# Interface mutations in a minibinder against acylphosphatase

The starting design was a helical minibinder of 63 residues that had no reliably modelled position on its target, an acylphosphatase from Saccharospirillaceae. All structures and binding outcomes described here were computed predictions, not measurements.

Target sequence: MLCMKAWVYGKVQGVGYRMYCRKRARELGVAGYAQNLPDGRVEVLMYGEEDALSAMIDSLHEGPRFSQVLGVDVERVSTGETPPQGFMTG

Starting binder sequence: QFFSYADQLKWMSIRILKKTLKNIEGMLKENEGNPEARAKLIAEYYAVLAEYKRRKAEEAAAQ

The two are predicted to dock like this:
């Protein structure tokens, strides 16, 4: 299990991006969250198996219909003692 | 622990690498009058292209 954080930029707020992330995360067995940031980016925390995270990162670059993803910055992070158990939107 | 741009590309599928090349090409056209923006985009393009070529070579060798 790995924990990664991604910052997605482009036309990614107000286009159903966070719900798209939740749907893909559930399909892939990825826990974490997707959260709109005040600067227009979406922050995505991802916890899961390596292959699931690779597929999730691909999904972040694709995005839902009507989004335009210009890029995704990714960082490996620590989960601490309590890894996330589901995938939340905020 | 930040990934370098090249290391981040290793997490992307060939399909997304190809999409990224097309996106950068479009951004280059939109920035014809901005040499600083173009220089950054060109550097990113070559990094993505290098990884894409490496993946295509690996795909061919695995047949």
């Amino acid at each position: 299990m790995l924990c990664m954080k991604a910052w997605v930029y482009g036309k990614v707020q107000g286009v159903g991006y966070r719900m798209y992330c939740r749907k893909r995360a559930r399909e892939l067995g990825v826990a974490g969250y997707a959260q709109n940031l005040p600067d227009g980016r979406v922050e995505v925390l991802m916890y899961g198996e390596e292959d699931a995270l690779s597929a999730m990162i691909d999904s972040l670059h694709e995005g839902p219909r009507f989004s335009q993803v210009l890029g995704v910055d990714v960082e490996r992070v620590s989960t601490g003692e309590t890894p996330p158990q589901g995938f939340m939107t905020g | 622990q930040f990934f370098s741009y090249a290391d981040q590309l290793k997490w992307m599928s060939i399909r997304i690498l190809k999409k990224t090349l097309k996106n950068i090409e479009g951004m280059l056209k939109e920035n014809e009058g901005n040499p600083e923006a173009r220089a950054k985009l060109i550097a990113e393009y070559y990094a993505v292209l290098a990884e894409y070529k490496r993946r295509k070579a690996e795909e061919a060798a695995a047949q």

Each variant was built from and compared with the best design so far, called the baseline. All mutations were in the binder.

## The binder's N-terminal loop and first two helices

Q1Y and Q8I replaced glutamines in the N-terminal loop and helix 1 with more hydrophobic residues. The pair was predicted to make the binder stick less tightly. Neither design had a dependable pose, so contacts could not explain the difference.

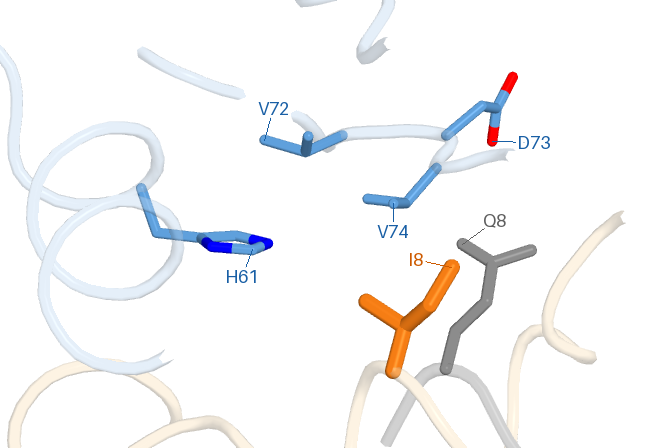
Q8I is shown with the old side chain in gray, the new one in orange, and target residues H61, V72, D73 and V74 in blue. In every panel, a dashed line is a polar contact in that particular model; the text counts only contacts that most of the models share.

W11F shrank an aromatic side chain in helix 1, and K19L removed a charge from helix 2. Engineered into the baseline, they loosened predicted binding. The binder's placement remained uncertain.

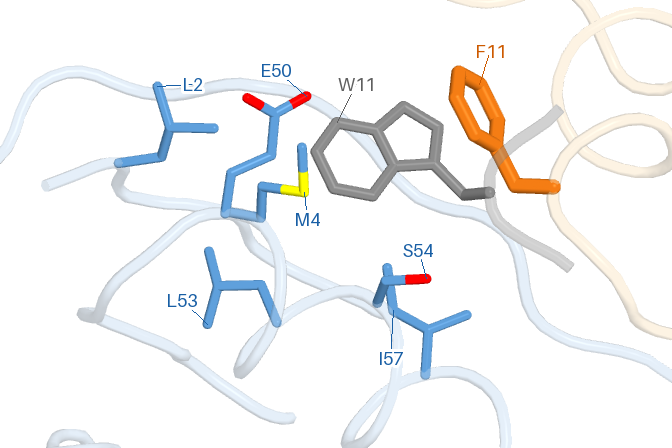
W11F is shown with target residues L2, M4, E50, L53, S54 and I57.

Q1D, F2M and F3L rewrote the N-terminal loop, while I16E put an acid in helix 2. These changes decreased the computed affinity, and no trustworthy interface emerged to suggest why.

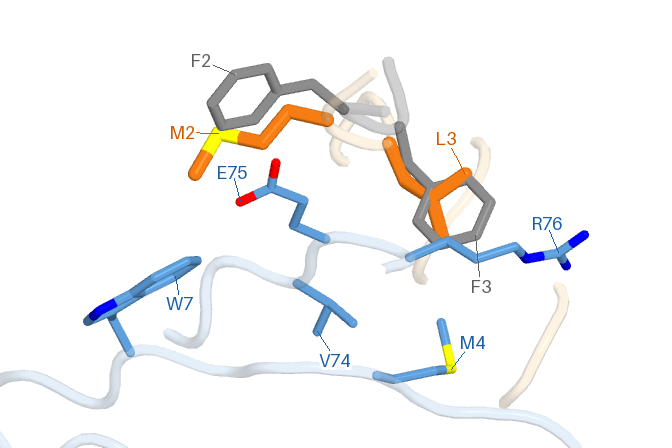
F3L and F2M are shown with target residues M4, W7, V74, E75 and R76.

Q8W and W11T in effect moved the tryptophan about one turn along helix 1. This binder was expected to stick less tightly, and its position on the target was still unresolved.

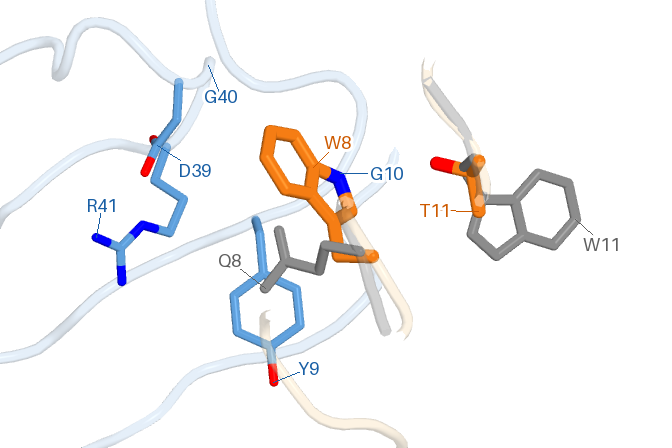
W11T and Q8W are shown near target residues Y9, G10, D39, G40 and R41, with the old binder laid onto the new pose.

K19R exchanged one positive side chain for another in helix 2. Introduced alone, it loosened modelled binding, with no reliable contacts to interpret.

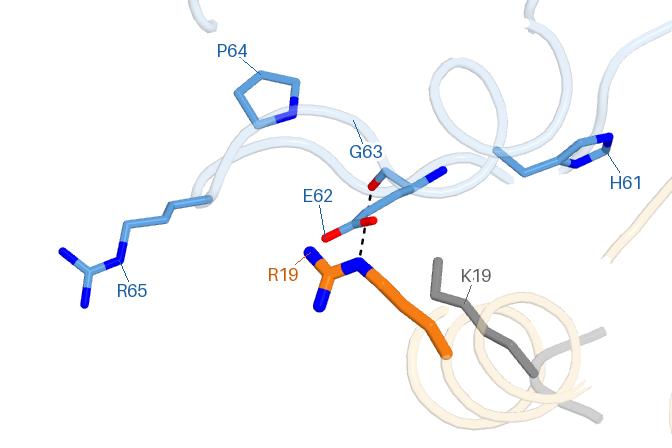
K19R is shown with target residues H61, E62, G63, P64 and R65.

K19R was then combined with Q1N, F2M and Q8G. The set decreased predicted affinity, and the starting design remained the baseline. Glycine may have destabilized helix 1, but the pose was again uncertain and no mutation could be singled out.

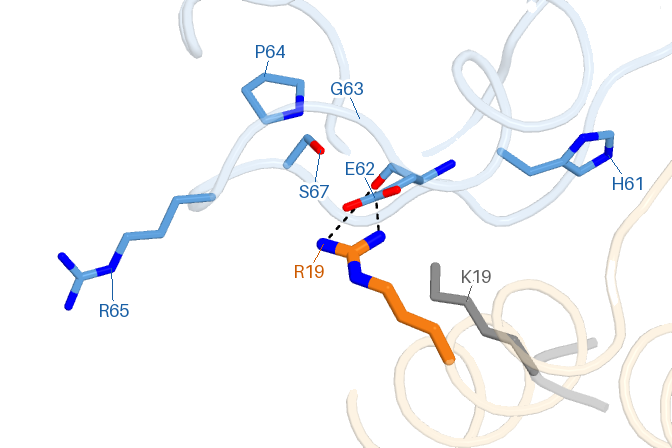
K19R is shown with target residues H61 through R65, and S67.

## Binder position 3 and the target's strands

F3M replaced a rigid ring in the N-terminal loop, which had no assignable contacts, with a flexible hydrophobic chain. Put simply, it was predicted to make the binder stick far more tightly, and it became the baseline. The binder now took a well-defined pose, with its M3 against target strand residues M4, V74 and E75. Methionine probably adapted to this surface more readily than phenylalanine.

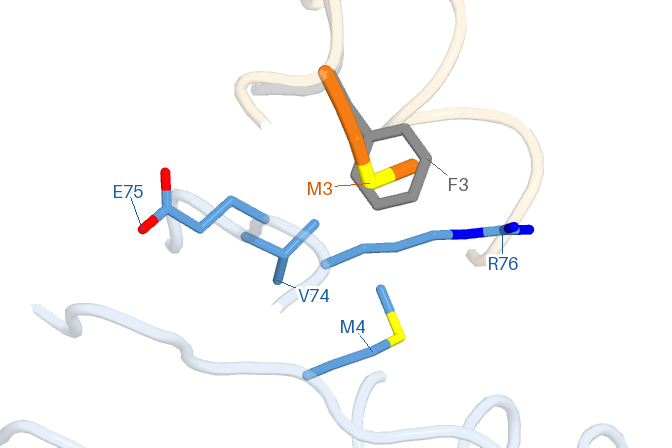
F3M is shown with target residues M4, V74, E75 and R76.

M3A cut the side chain lying against target M4, V74 and E75 down to a methyl group. Built into the baseline, it greatly loosened predicted binding. Alanine kept no lasting contact. Binder F2 now reached target M4 and V74, and binder Q1 formed a backbone hydrogen bond with target R76, but these gains apparently could not replace the methionine's packing.

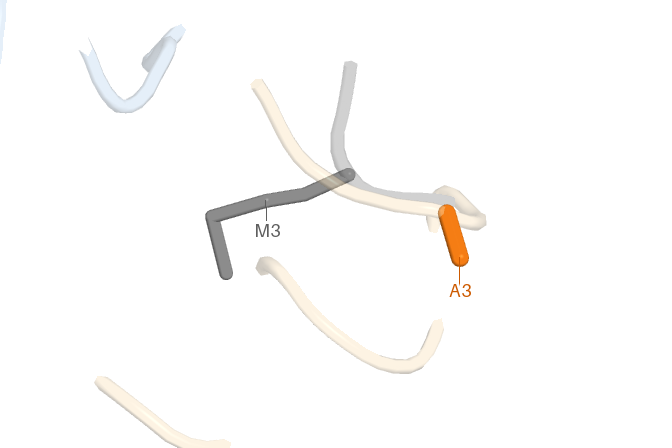
M3A is shown with the old binder laid onto the new pose and no target residue close enough to be drawn.

## The target's helical face and neighboring strands

Q1K, S13Y, R15K and I16Y were made together. In the baseline, binder Q1 grazed target E75 through S78, and binder S13 hydrogen-bonded to target D58 through both backbone and side chain. Binder R15 formed a salt bridge with target E62, and binder I16 rested on target D58 and H61. The changes sharply decreased computed affinity, and the defined pose was lost. The tyrosines may have crowded the area around target D58, although their effects were not isolated.

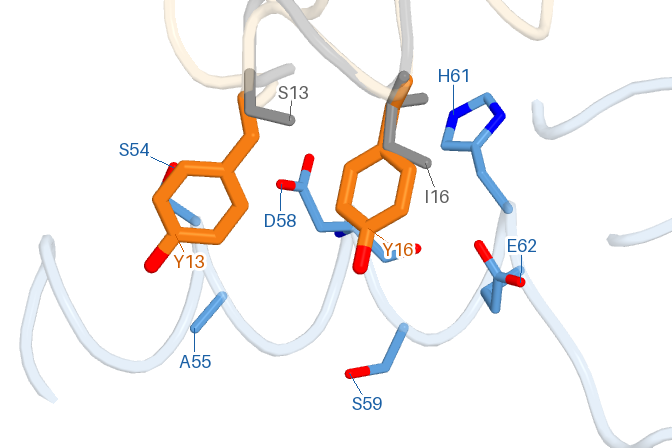
I16Y and S13Y are shown near target residues S54, D58, H61 and E62, with the variant laid onto the earlier design's pose.

The next variant carried F2L, M3A, R15G and I16F. Binder F2 had only brushed target E75, whereas the other three supplied the strand packing, the salt bridge to target E62 and the contact with target D58 and H61. This binder was predicted to stick far less tightly and could not be placed reliably. M3A had been costly alone and probably contributed, while glycine may have weakened helix 2.

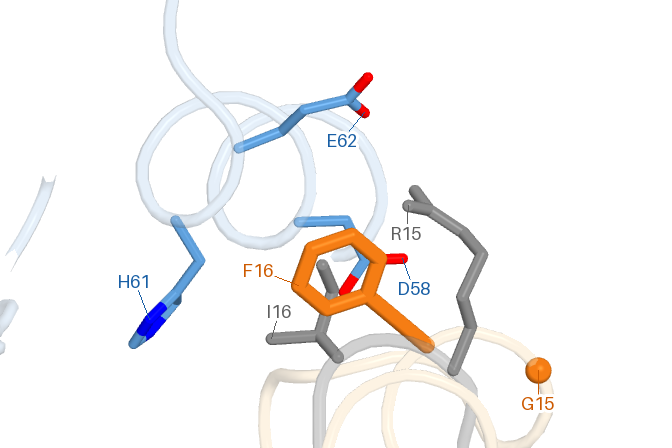
I16F and R15G are shown with target residues D58, H61 and E62.

W11T replaced a tryptophan that lay against target L2, M4, E50, L53, S54 and I57, and whose backbone hydrogen-bonded to target S54. On its own, the mutation greatly loosened modelled binding and left no dependable pose. Threonine was presumably too small to fill this largely hydrophobic site between the target's strand and helix.

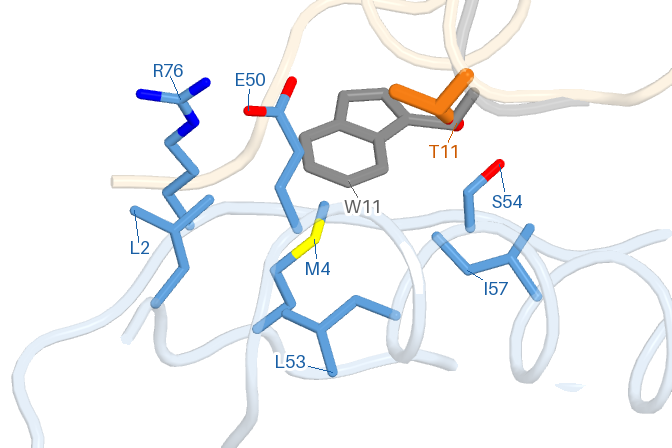
W11T is shown near target residues L2, M4, E50, L53, S54 and I57, with the variant laid onto the earlier design's pose.

M3F restored the ring at the position touching target M4, V74 and E75. It came with E25L, K56L and A57K, at helical positions with no persistent target contact. Together they decreased predicted affinity by a large margin. Binder F3 still met target M4 and V74, exchanging E75 for R76, and binder Q1 gained a backbone bond to target R76. A poorer fit of the ring would agree with the F3M result, but the other mutations could also have affected the fold.

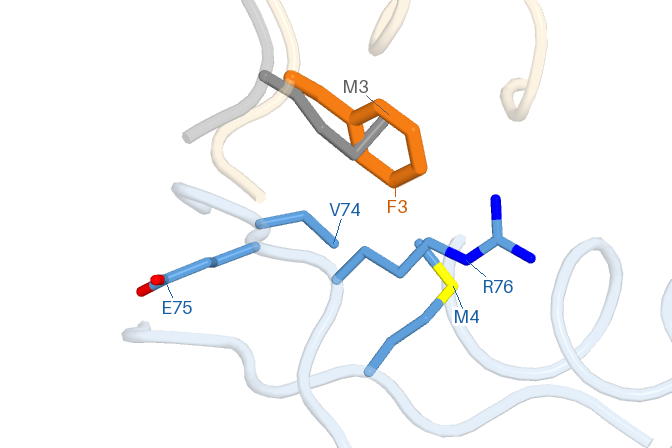
M3F is shown with target residues M4, V74, E75 and R76.

## The target's strand edge and the surface around H61

F2H and T20V altered residues that had only skimmed target E75 and H61, respectively. The pair was predicted to make the binder stick more tightly and was carried forward. Binder H2 hydrogen-bonded to target E75 through both backbone and side chain, and binder Q1 gained a backbone bond to target R76. Binder V20 remained marginal. A polar partner for the target's glutamate was the likelier explanation, though neither mutation was tested alone.

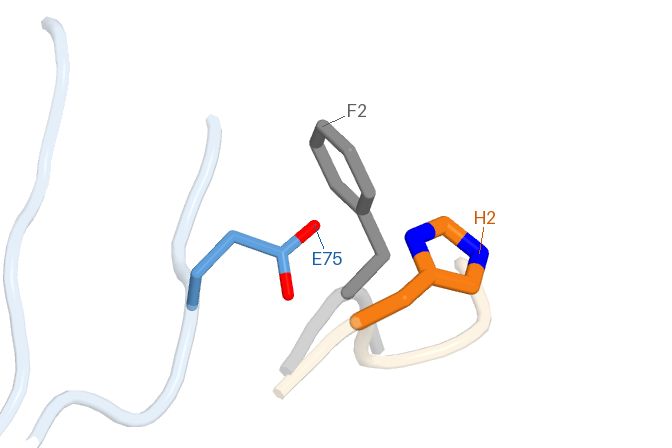
F2H is shown with target residue E75.

Q1S, D7E, M12L and N23T followed. Binder Q1 had lain against target R76 and bonded to its backbone, while binder D7 had no regular partner. Binder M12 had rested on target H61, and binder N23 had hydrogen-bonded to the backbone of target V69. Engineered into the baseline, the mutations tightened predicted binding, and all four were kept. Binder S1 retained the backbone bond, E7 stayed free of the target, L12 still met target H61, and T23 lay against target L70. The branched leucine and threonine may have packed more favorably, but the gain could not be assigned to any one change.

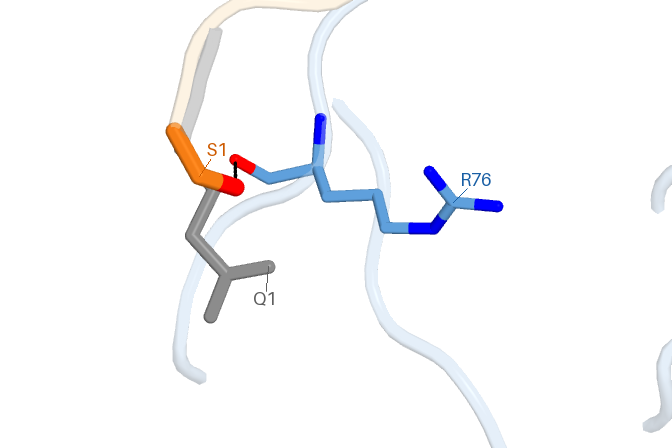
Q1S is shown with target residue R76.

R15N replaced the arginine that formed the salt bridge with target E62. The change left computed affinity about the same and was not adopted. Asparagine made no lasting contact, which suggested that the bridge contributed little, as is common for charge pairs exposed to water.

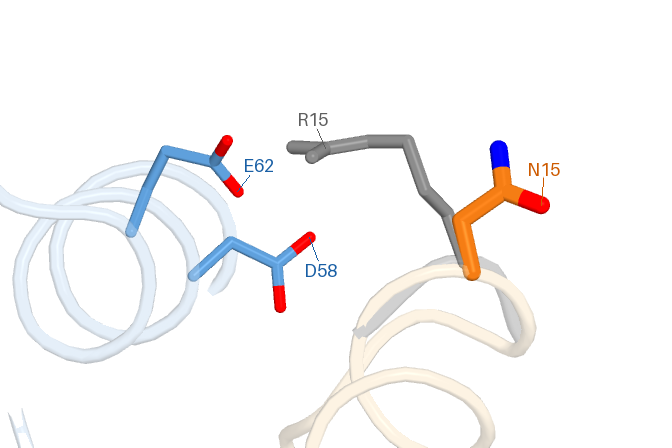
R15N is shown with target residues D58 and E62.

M3F and L12M returned two positions to their starting residues. Binder M3 had contacted target M4, V74, E75 and R76, with a backbone hydrogen bond to E75, and binder L12 had touched target H61. The reversions were predicted to make the binder stick less tightly. Both new residues kept the same packing partners, but position 3 lost its hydrogen bond. The ring may have displaced the loop, although a cost from L12M could not be excluded.

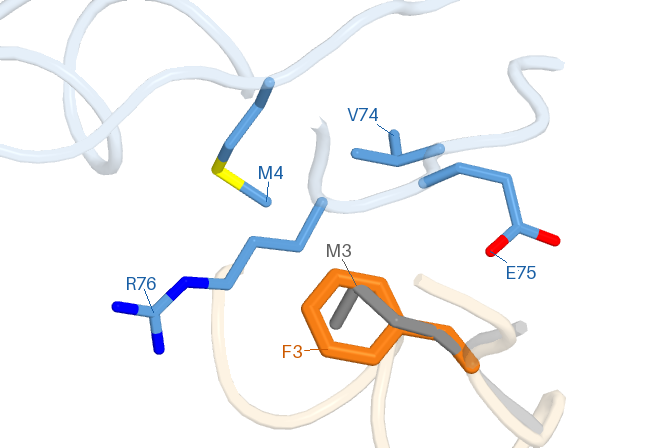
M3F is shown beside target residues M4, V74, E75 and R76.

L12F enlarged the residue resting on target H61, and K19N shortened one in glancing contact with target H61 and E62. Placed in the baseline, they loosened modelled binding. Binder F12 reached target I57 as well as H61, while binder N19 had no stable partner. Farther away, binder H2 lost its backbone bond to target E75, and binder M3 lost contact with target V74. The added bulk may have shifted the binder at the expense of its N-terminal contacts.

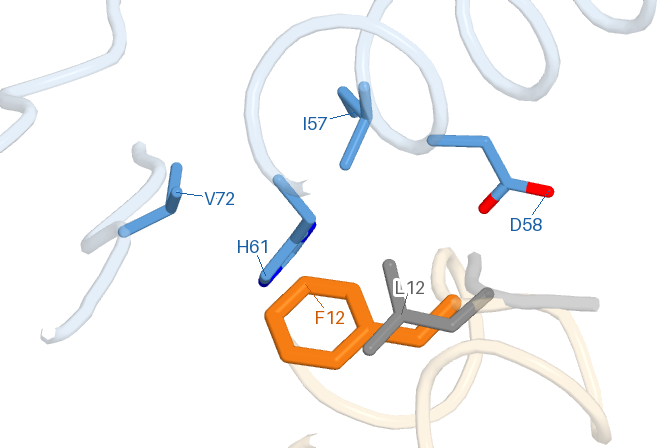
L12F is shown with target residues I57, D58, H61 and V72.

S1Q, Q8I, R15S and K19L were combined. Binder S1 had bonded to the backbone of target R76, and binder Q8 had both touched target V74 and hydrogen-bonded to its backbone. Binder R15 had paired with target E62, and binder K19 had grazed target H61 and E62. The changes decreased predicted affinity.

Binder Q1 kept the backbone bond, while S15 had no persistent contact. Binder I8 lay against target D73 and V74, binder L19 against target E62, and binder L12 now reached target I57. Binder M3 gained a backbone bond to target V74, but the hydrogen bond from position 8 disappeared, as did those from binder H2 and M3 to target E75. The added packing apparently did not offset these polar losses.

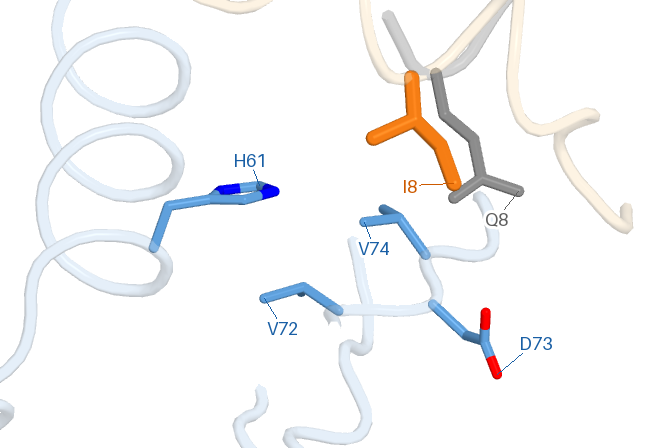
Q8I is shown with target residues H61, V72, D73 and V74.

## The assembled interface

The best design overall carried Q1S, F2H, F3M, D7E, M12L, T20V and N23T. Its interface was modelled with confidence, and its predicted binding was far stronger than that of the starting design.

Final binder sequence: SHMSYAEQLKWLSIRILKKVLKTIEGMLKENEGNPEARAKLIAEYYAVLAEYKRRKAEEAAAQ

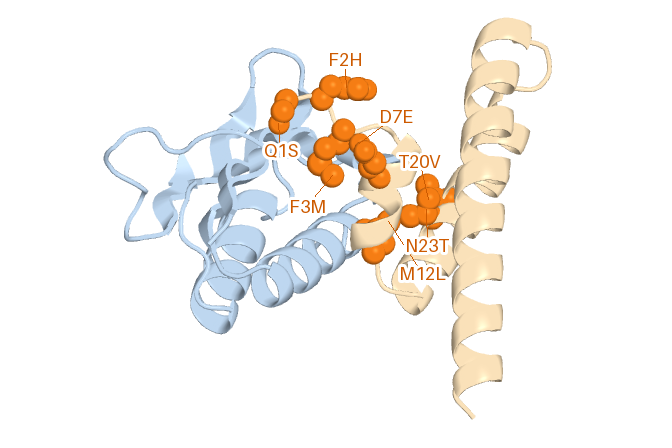
The whole final complex is shown with the target in pale blue, the binder in pale orange, and side chains that differ from the start as orange spheres.

The predictions favored two hydrophobic anchors on the binder, each supported by single mutations. One was a flexible methionine at position 3, lying across target M4 and V74 through R76. The other was a large tryptophan at position 11, between target L2 and M4 and the helix bearing L53 and I57.

Around these anchors, on the less direct evidence of combined mutations, the predictions favored hydrogen bonds along the target's strand: from the backbone of binder position 1 to target R76, from histidine at 2 to target E75, and from glutamine at 8 to target V74. On the helical side, the preferred design placed a small polar serine at 13 against target D58 and medium aliphatic residues at 12 and 16 against target H61. Binder T23 and M27 covered target L70, and the salt bridge from binder R15 appeared dispensable.

The predictions argued against shrinking either anchor or placing phenylalanine at position 3. More tentatively, they disfavored aromatic bulk at binder positions 12, 13 and 16, and extra hydrophobic contact gained at the cost of hydrogen bonds to the target's strand.